A nanobody against a Staphylococcus sigma factor

The binder covers a surface of this Staphylococcus sigma factor where helices and a neighbouring loop present hydrophobic side chains among charged and polar ones.

Target sequence: MLQRTNHQEPTPVSKSTWQDIHFLIDLLEKLQPHILKCLNHFSIHPDDKEDLQQEIFFKLFKALRQFDFSKEIPLAHYVNRTIKNAKNDYIRKKLADLRRQRLLENEMLISVQMLRQARQTDEIILKKKH

Starting nanobody sequence: QVQLVESGGGLVQAGGSLRLSCAASESISSFLGIGWFRQAPGPEREFVATIYWRGGRTYYRNSVKGRFTISRDNAKNTVYLQMNNMKPEDTAVYYCAALTLDSDNLTLRYSYWGQGTQVTVSS

Modelled complex:
């Protein structure tokens, strides 16, 4: 019985199968443990982890409202690709932030060196006047 | 384990009414929805109606729309199928089934099924 193929009569449409926002929210809530599991091996700040979970939630919400849920639907490809793309986007953002932080640190170091050189120049000028 | 138990089947004359019940061993909130399916002698089980948990939206096979009504009683963990103006073509074993997200392969499917209840409509 549980092995029987369920041959639902095709609903005539998926003309915007997401008029049922409540179903999508329920489905997305049931997907959250999988999403969290996929994020657990990912070295990330705890605050960023929640943000990434939320981003994945909204991306899946947009993507899943186009599916026809009157049928049995394998979601793994779409869910896992969404998670992978969000992880990759996060990594790119963090590398860009780190690059920017290093540039700012280098600018600060250069500024300190310029101030030191200016003080040395002033000291040389003072010595020449004695 | 999740168990679904149908009841209320029987013999009815054409034009008559029956009410099927599907009692769940867990809160209905555990599922994305509960649906009714039927299988007549023949090759295929066919969808009849479903009610989704969040929001309570219902969907019906076209041939039963206007005659059948699916409803639920959350306190009793029970879903009902009220079948009115029954026709001989409604004769089938009726099954309730719970719609879930199968975590092993992330697939929406009707994962838990009752044993079925016979409905016979005499002409």
């Amino acid at each position: 019985m549980l092995q029987r193929t369920n041959h639902q009569e095709p609903t005539p449409v998926s003309k915007s199968t997401w008029q049922d926002i409540h179903f999508l929210i329920d489905l997305l809530e049931k997907l959250q443990p999988h999403i969290l599991k996929c994020l657990n091996h990912f070295s990330i700040h705890p605050d960023d982890k929640e943000d990434l979970q939320q981003e994945i939630f909204f991306k899946l919400f947009k993507a899943l409202r186009q599916f026809d849920f009157s049928k049995e639907i394998p979601l793994a490809h779409y869910v896992n690709r969404t998670i992978k793309n969000a992880k990759n986007d996060y990594i790119r953002k963090k590398l860009a932030d780190l690059r920017r932080q290093r540039l700012l640190e280098n600018e600060m170091l250069i500024s300190v060196q310029m101030l030191r050189q200016a003080r040395q120049t002033d000291e040389i000028i003072l010595k020449k006047k004695h | 384990q999740v168990q679904l138990v149908e009841s209320g089947g029987g013999l009815v004359q054409a034009g008559g009414s029956l009410r099927l019940s599907c009692a769940a061993s867990e809160s209905i909130s555990s599922f994305l929805g509960i649906g009714w399916f039927r299988q007549a002698p023949g090759p295929e089980r066919e969808f009849v109606a479903t009610i989704y948990w969040r929001g309570g939206r219902t969907y019906y096979r076209n041939s039963v729309k206007g005659r059948f009504t699916i409803s639920r009683d959350n306190a009793k963990n029970t879903v009902y199928l009220q079948m009115n103006n029954m026709k001989p073509e409604d004769t089938a074993v009726y099954y309730c089934a719970a719609l879930t997200l199968d975590s092993d392969n992330l697939t929406l499917r009707y994962s838990y099924w009752g044993q079925g209840t016979q409905v016979t409509v005499s002409s």

Numbering runs sequentially along each chain, without an antibody scheme. At the start, the binder's CDR1 and CDR2 loops meet the target helix bearing F23, D26 and L27, while CDR3 reaches from that helix to the target loop around I73. All structures and outcomes here are computed predictions, with no binding measurements behind them. Each variant is made from the running best and compared with it.

1. Q: What is the verdict on W to I at position 53, in CDR2: tighter, looser or the same binding? A: Tighter, by prediction. W53 only grazes the target's D26, and isoleucine makes no steady contact. The pose shifts, however: the binder's framework F47 gains the target's F69 and S70, and its Y59 gains F69. Meanwhile binder R54 leaves target H22 and I25, and binder L108 leaves F69. Removing the bulky ring may allow a better seating. This variant becomes the running best.

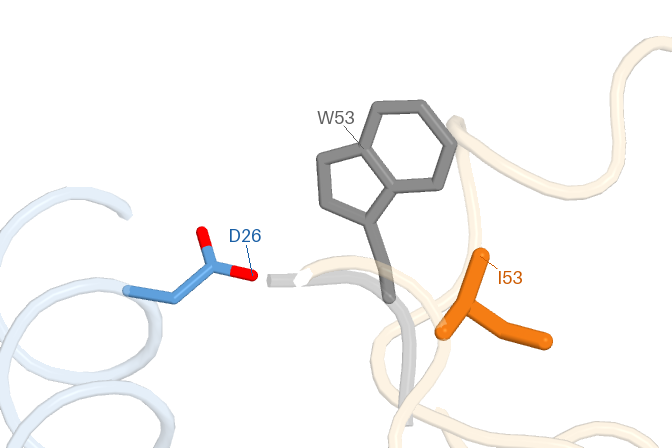
W to I at position 53 beside target D26, with the old side chain gray, the new one orange and target residues blue. Here and below, any dashes link polar atoms that lie close in one sampled model; the description keeps to bonds found in a majority of the models.

2. Q: What would you expect from Y to A at position 52, in CDR2? A: Expect stronger binding, probably. Tyrosine packs against the target's H22, F23 and D26 and hydrogen bonds to the H22 backbone. Alanine keeps only F23, but the binder's R54 regains H22. A small side chain may let the loop settle against the helix, outweighing the lost contacts. This substitution is carried forward too.

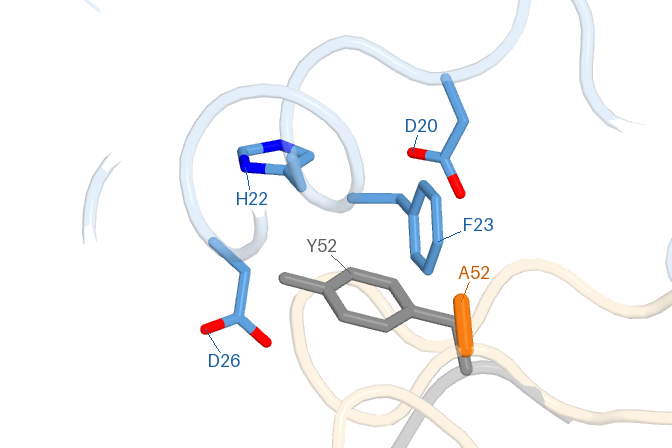
Y to A at position 52, with target H22, F23 and D26.

3. Q: Which way does binding move with S to D at position 30, L to S at 99 and T to V at 107? A: Sharply downward, in the prediction. Binder position 30, in CDR1, still just brushes the target's K30, and in CDR3 valine keeps threonine's contacts with target E72 and P74. S99, though, loses leucine's packing on target F23 and F69, and binder F47 and T50 also leave F69. Lost hydrophobic cover is a plausible cause, but no substitution is tested alone.

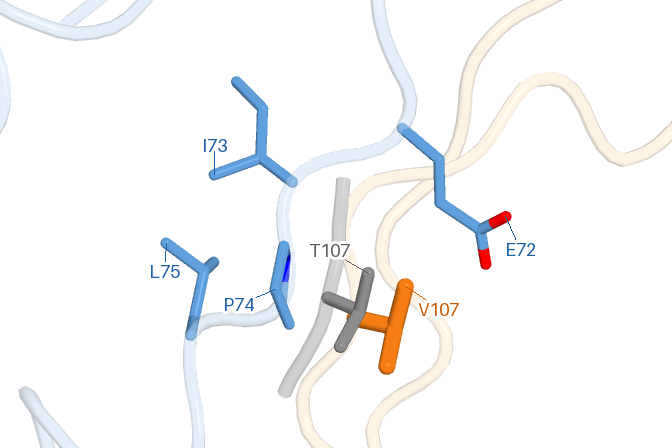
T to V at position 107 near target E72 and P74, with the old binder laid onto the new pose.

4. Q: After R to S at position 57, in CDR2, does binding go down? A: No, it is predicted to stay about level. Arginine lies against the target's Q19 and D20; serine keeps Q19 and hydrogen bonds to its backbone. Binder R54 also loses target H22 and its salt bridge to D26. These polar contacts seem exchangeable, and the running best keeps R57.

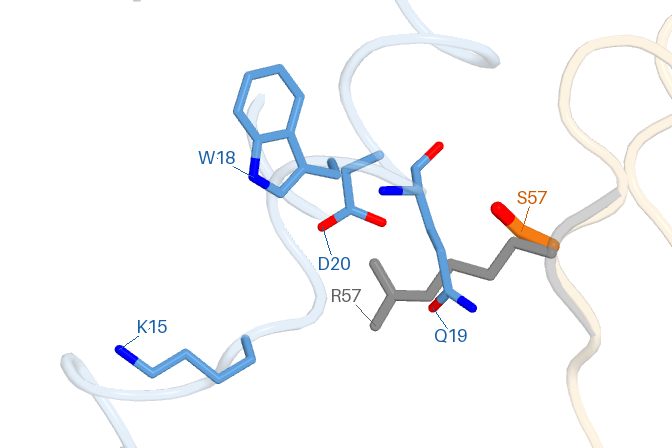
R to S at position 57, with target Q19 and D20.

5. Q: Would you expect T to I at position 50, in CDR2, to help the binder engage? A: No, predicted engagement is about the same. Both side chains rest on the target's F69. Isoleucine is more hydrophobic but finds no new partner, so T50 stays.

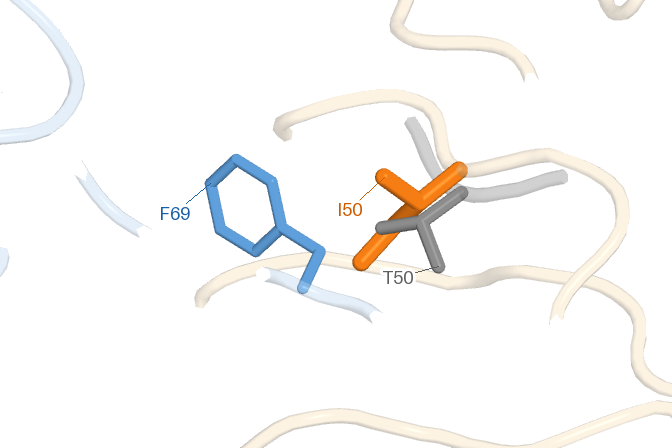
T to I at position 50, beside target F69.

6. Q: Would a CDR3 variant with N to D at position 105, L to Y at 106 and L to K at 108 bind less well? A: Yes, far less well by prediction, and no reliable pose emerges. In the running best, N105 skims the target's A76, L106 packs on H34, A76 and V79, and L108 sits among L27, F67, I73 and L75. Both leucines also form backbone hydrogen bonds with the target. Burying lysine in that hydrophobic cluster looks costly, though any of the three could contribute.

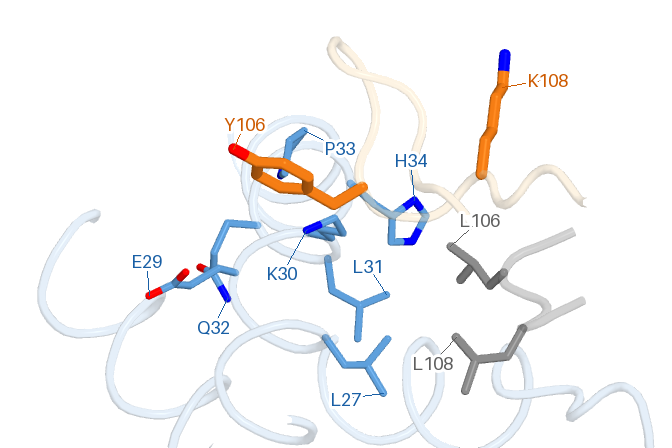
L to Y at position 106 and L to K at 108, laid onto the earlier pose, with target L27, L31 and H34.

7. Q: Tighter, looser or the same with S to P at position 30, F to W at 31 and T to G at 107? A: Much looser, as modelled. The two CDR1 positions remain at the fringe of the target's K30 and D26. Glycine gives up threonine's packing on target E72 and P74, and the binder's R109 loses its salt bridge to E72, although binder Y110 gains a backbone hydrogen bond there. A floppier CDR3 may be responsible, but the CDR1 changes cannot be excluded.

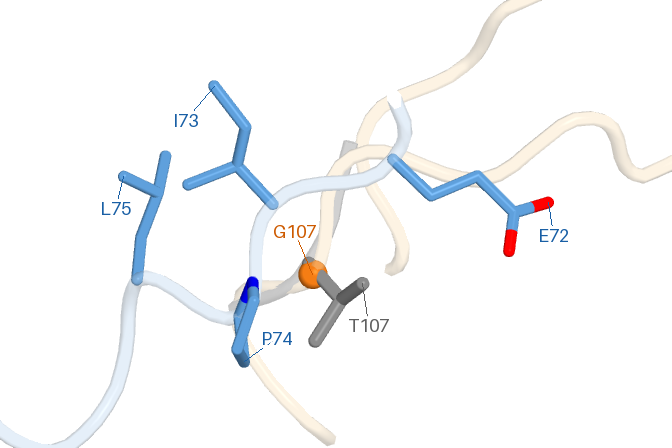
T to G at position 107, with target E72, I73, P74 and L75.

8. Q: What would you expect from I to L at position 28, A to R at 52 and L to W at 106? A: Expect much weaker binding. Binder position 28, in CDR1, has no steady contact either way, and R52 touches the target's F23 as alanine does. W106 gains target L31 but loses V79 and the backbone hydrogen bond to A76. Binder F47 and T50 both leave target F69. Added bulk at either contact position could be unseating the binder.

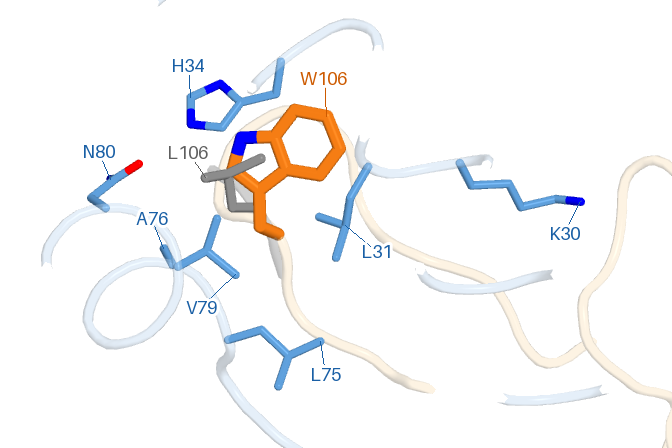
L to W at position 106, with target L31, H34, A76 and V79.

9. Q: In which direction do Y to K at position 59, T to K at 107 and Y to R at 110 take binding? A: Steeply downward by prediction, with no dependable pose. In the running best, CDR2's Y59 hydrogen bonds to the target's D20 and packs on F69. In CDR3, T107 rests on target E72 and P74, and Y110 hydrogen bonds to the F69 backbone. Nearby acidic residues apparently cannot make three added positive charges worthwhile, though we cannot apportion the blame.

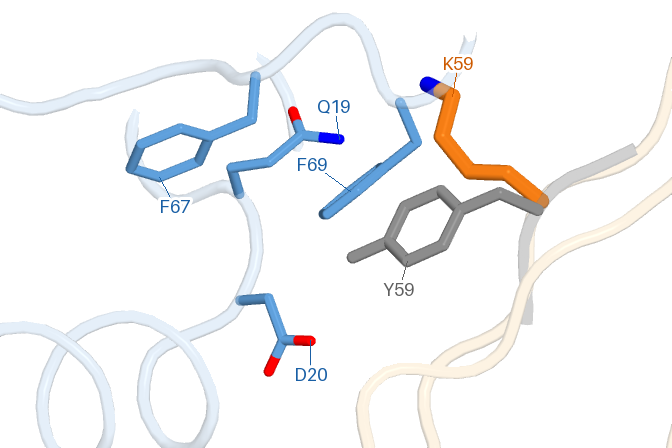
Y to K at position 59, laid onto the earlier pose, with target D20 and F69.

10. Q: Does binding fall after L to H at position 108? A: Yes, the predicted fall is large, and the binder cannot be placed with confidence. Leucine fits among the target's L27, F67, I73 and L75, with its backbone bonded to I73. Histidine's flat, polar ring probably suits this greasy pocket poorly. Here a single substitution is enough.

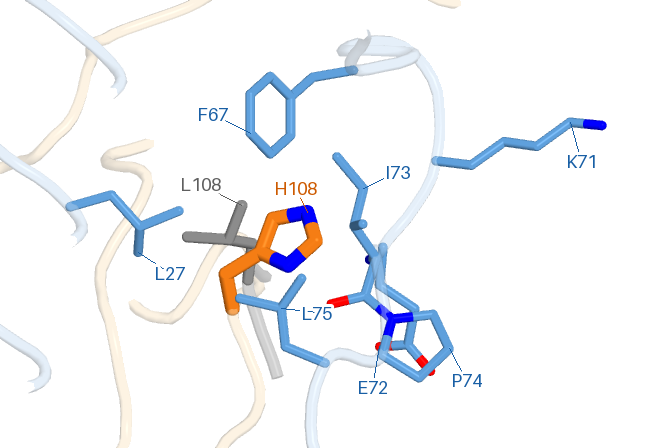
L to H at position 108, laid onto the earlier pose, with target L27, F67, I73 and L75.

11. Q: Should R to A at position 54, in CDR2, help engagement? A: No, predicted engagement hardly changes. Alanine still touches the target's H22 and D26 but loses arginine's salt bridges to D26 and E29. Salt bridges exposed to water often contribute little, which may be the case here. R54 is retained.

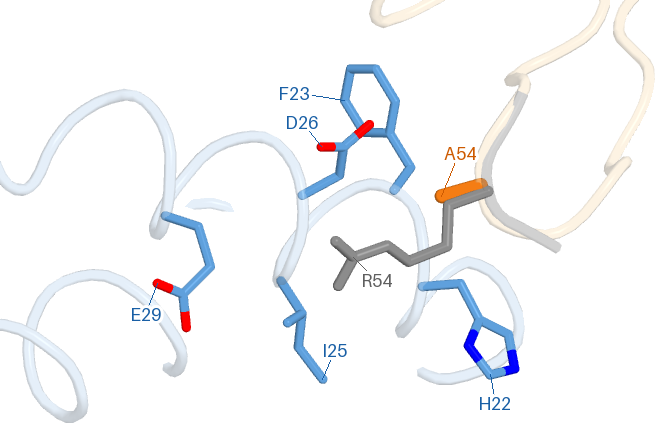
R to A at position 54, with target H22, D26 and E29.

12. Q: Would L to Y at position 32, L to R at 101 and L to F at 108 bind less well than the running best? A: Yes, predicted binding is far poorer, and no convincing pose appears. All three leucines converge on the target's L27. CDR1's L32 also covers target F23, D26 and K30, while CDR3's L101 covers K30 and L31. Two rings and a charge probably overload this close packing, but their separate effects are unknown.

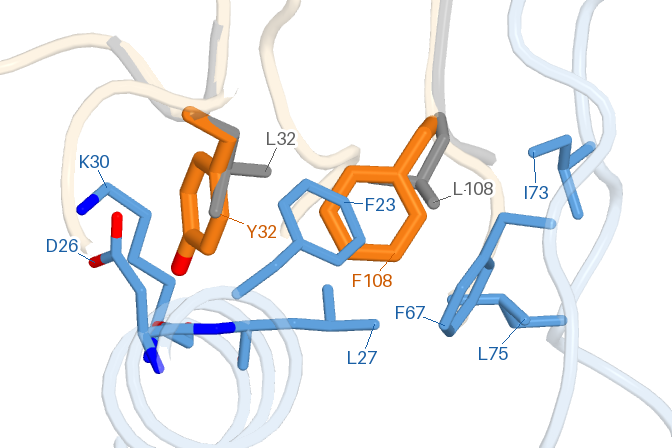
L to F at position 108 and L to Y at 32, laid onto the earlier pose, with target F23, L27 and I73.

13. Q: What is the verdict on Y to Q at position 110? A: Far looser, in the model. Tyrosine hydrogen bonds to the backbone of the target's F69, whereas glutamine scarcely reaches that residue. The pose shifts, binder F47 and T50 come off F69, and F47 also loses target S70. Tyrosine's rigid reach seems to hold this side of the interface in place.

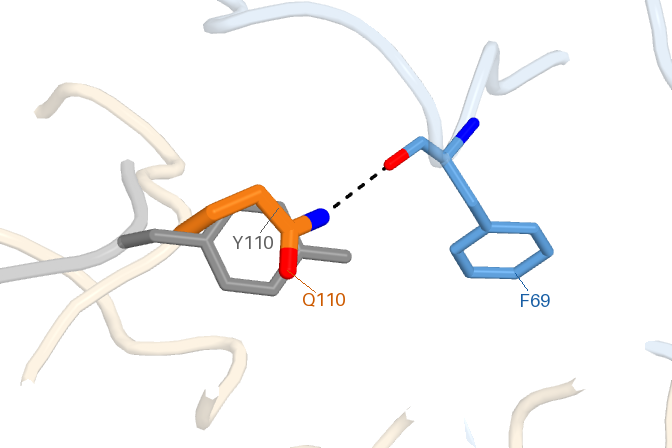
Y to Q at position 110, beside target F69.

14. Q: What would you expect from Y to E at position 59? A: Expect roughly unchanged binding. Glutamate loses the hydrogen bond to the target's D20 and approaches the like-charged D68, but it still packs on F69 and hydrogen bonds to its backbone. Binder R57 gains target F69 as binder F47 and L99 lose it. The gains and losses appear to cancel, and Y59 stays.

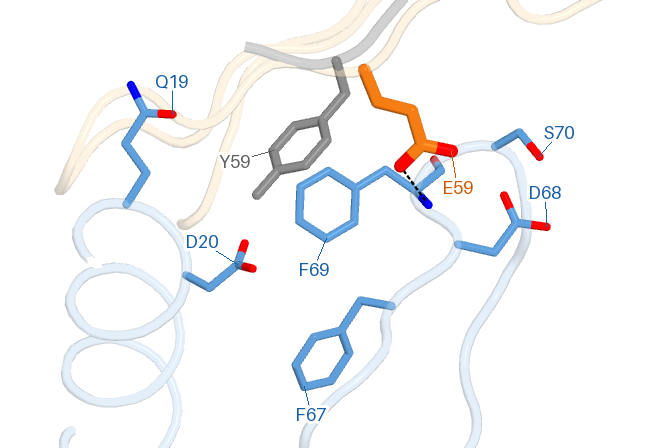
Y to E at position 59, with target D20, D68 and F69.

15. Q: Which way does binding move with L to K at position 108 alone? A: Far downward, by prediction, with no trustworthy pose. Lysine would put a charge where leucine meets the target's L27, F67, I73 and L75, none of which can neutralize it. This substitution would suffice to explain variant 6, although that does not clear the other two made there.

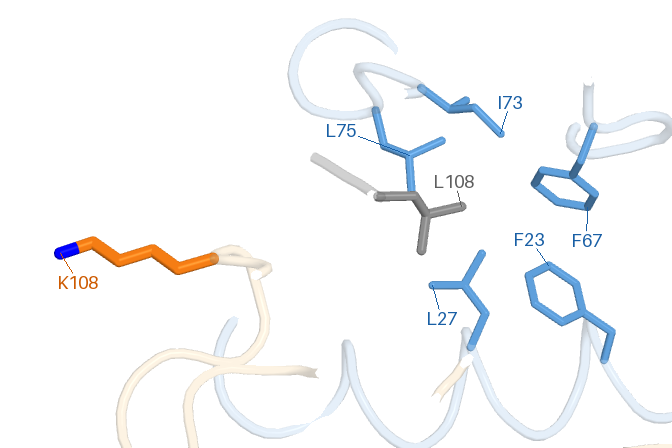
L to K at position 108, laid onto the earlier pose, with target L27, F67, I73 and L75.

16. Q: Does binding go down with S to D at position 29, R to D at 57 and L to W at 106? A: Yes, it is predicted to drop. D29, in CDR1, only brushes the target's K30. D57 keeps target Q19 but loses D20, whose charge it now shares. W106 adds target L31 and L75 to its packing, yet again loses the backbone hydrogen bond to A76. That recurring loss makes tryptophan a suspect, but it is never tested alone.

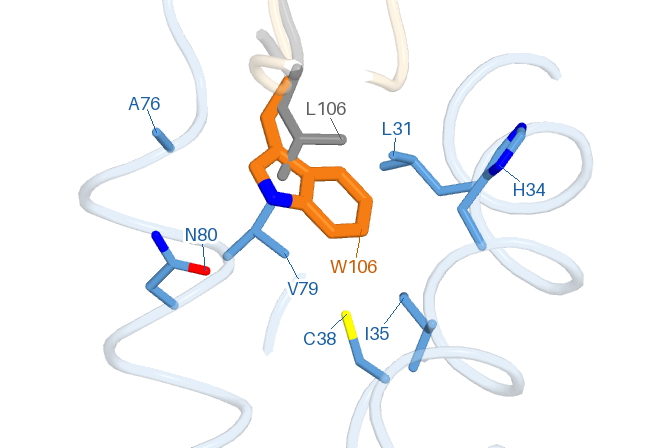
L to W at position 106, with target L31, H34, A76 and V79.

17. Q: Would you expect R to S at position 54, S to L at 103 and L to I at 108 to help? A: Yes, the prediction is that they help. S54 trades arginine's salt bridges for a hydrogen bond to the backbone of the target's H22, and binder G55 and G56 gain backbone hydrogen bonds to target Q19. In CDR3, L103 packs on target L31, where serine has no steady contact, and I108 preserves leucine's contacts. Binder Y59 loses its bond to target D20, and binder L99 leaves target F23. A closer CDR2 and wider hydrophobic cover could both matter. All three substitutions enter the running best, sharing the credit.

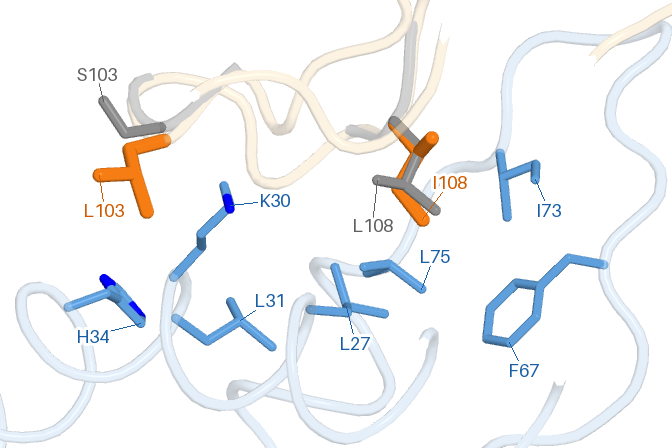
L to I at position 108 and S to L at 103, with target L27, L31, F67, I73 and L75.

18. Q: Would I to W at position 108 bind less well than the running best? A: Yes, less well, as computed. Tryptophan still packs on the target's L27, I73 and L75 but loses F67 and the backbone hydrogen bond to I73. The neighbouring binder T107 loses target E72. The ring is hydrophobic but probably too large to let the backbones pair, so I108 stays.

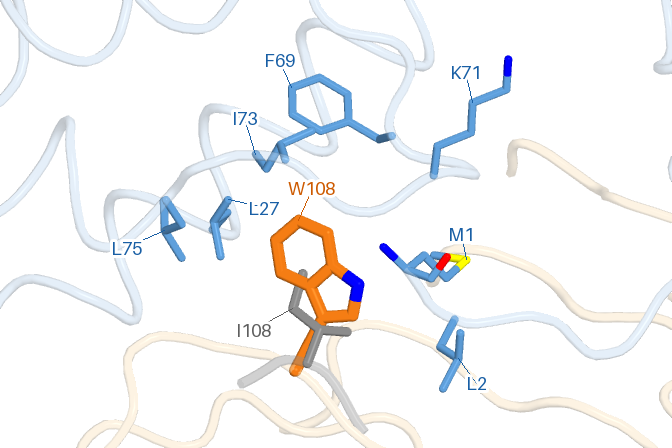
I to W at position 108 among target L27, I73 and L75, with the old binder laid onto the new pose.

The best design overall is variant 17, which carries W to I at position 53, Y to A at 52, R to S at 54, S to L at 103 and L to I at 108. It is predicted to bind far better than the start, with a confidently modelled interface.

Final sequence: QVQLVESGGGLVQAGGSLRLSCAASESISSFLGIGWFRQAPGPEREFVATIAISGGRTYYRNSVKGRFTISRDNAKNTVYLQMNNMKPEDTAVYYCAALTLDLDNLTIRYSYWGQGTQVTVSS

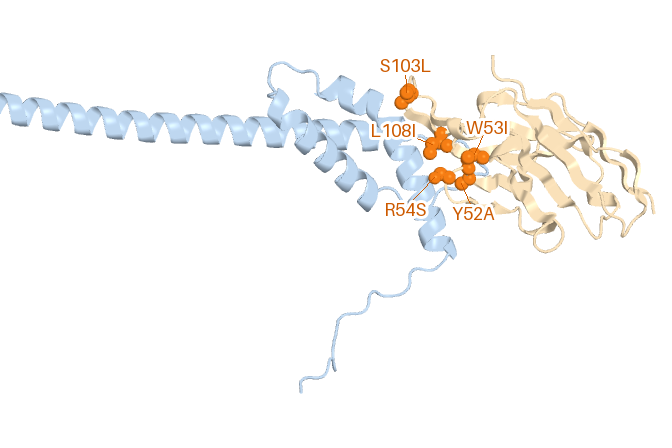
The final complex, with the target pale blue, the binder pale orange and side chains that differ from the start as orange spheres.

What does this target want from a binder? The predictions favor branched aliphatic side chains over its hydrophobic surface. The clearest case is binder position 108, where leucine or isoleucine fits among target L27, F67, I73 and L75, and histidine, lysine and tryptophan are best avoided. Leucines at binder positions 32, 99, 101, 103 and 106 extend this cover, although the evidence for each comes from combined substitutions.

Along the target's loop, the predictions favor keeping the backbone hydrogen bonds from binder positions 106 and 108, and tyrosine at 110 to reach the backbone of target F69. In CDR2 they favor less bulk, with alanine at 52 and isoleucine at 53, while positions 50, 54, 57 and 59 tolerate the single substitutions tried. Individual salt bridges there appear dispensable. Above all, they argue against putting charge into the hydrophobic pocket, or adding bulk that pulls the paired backbones apart.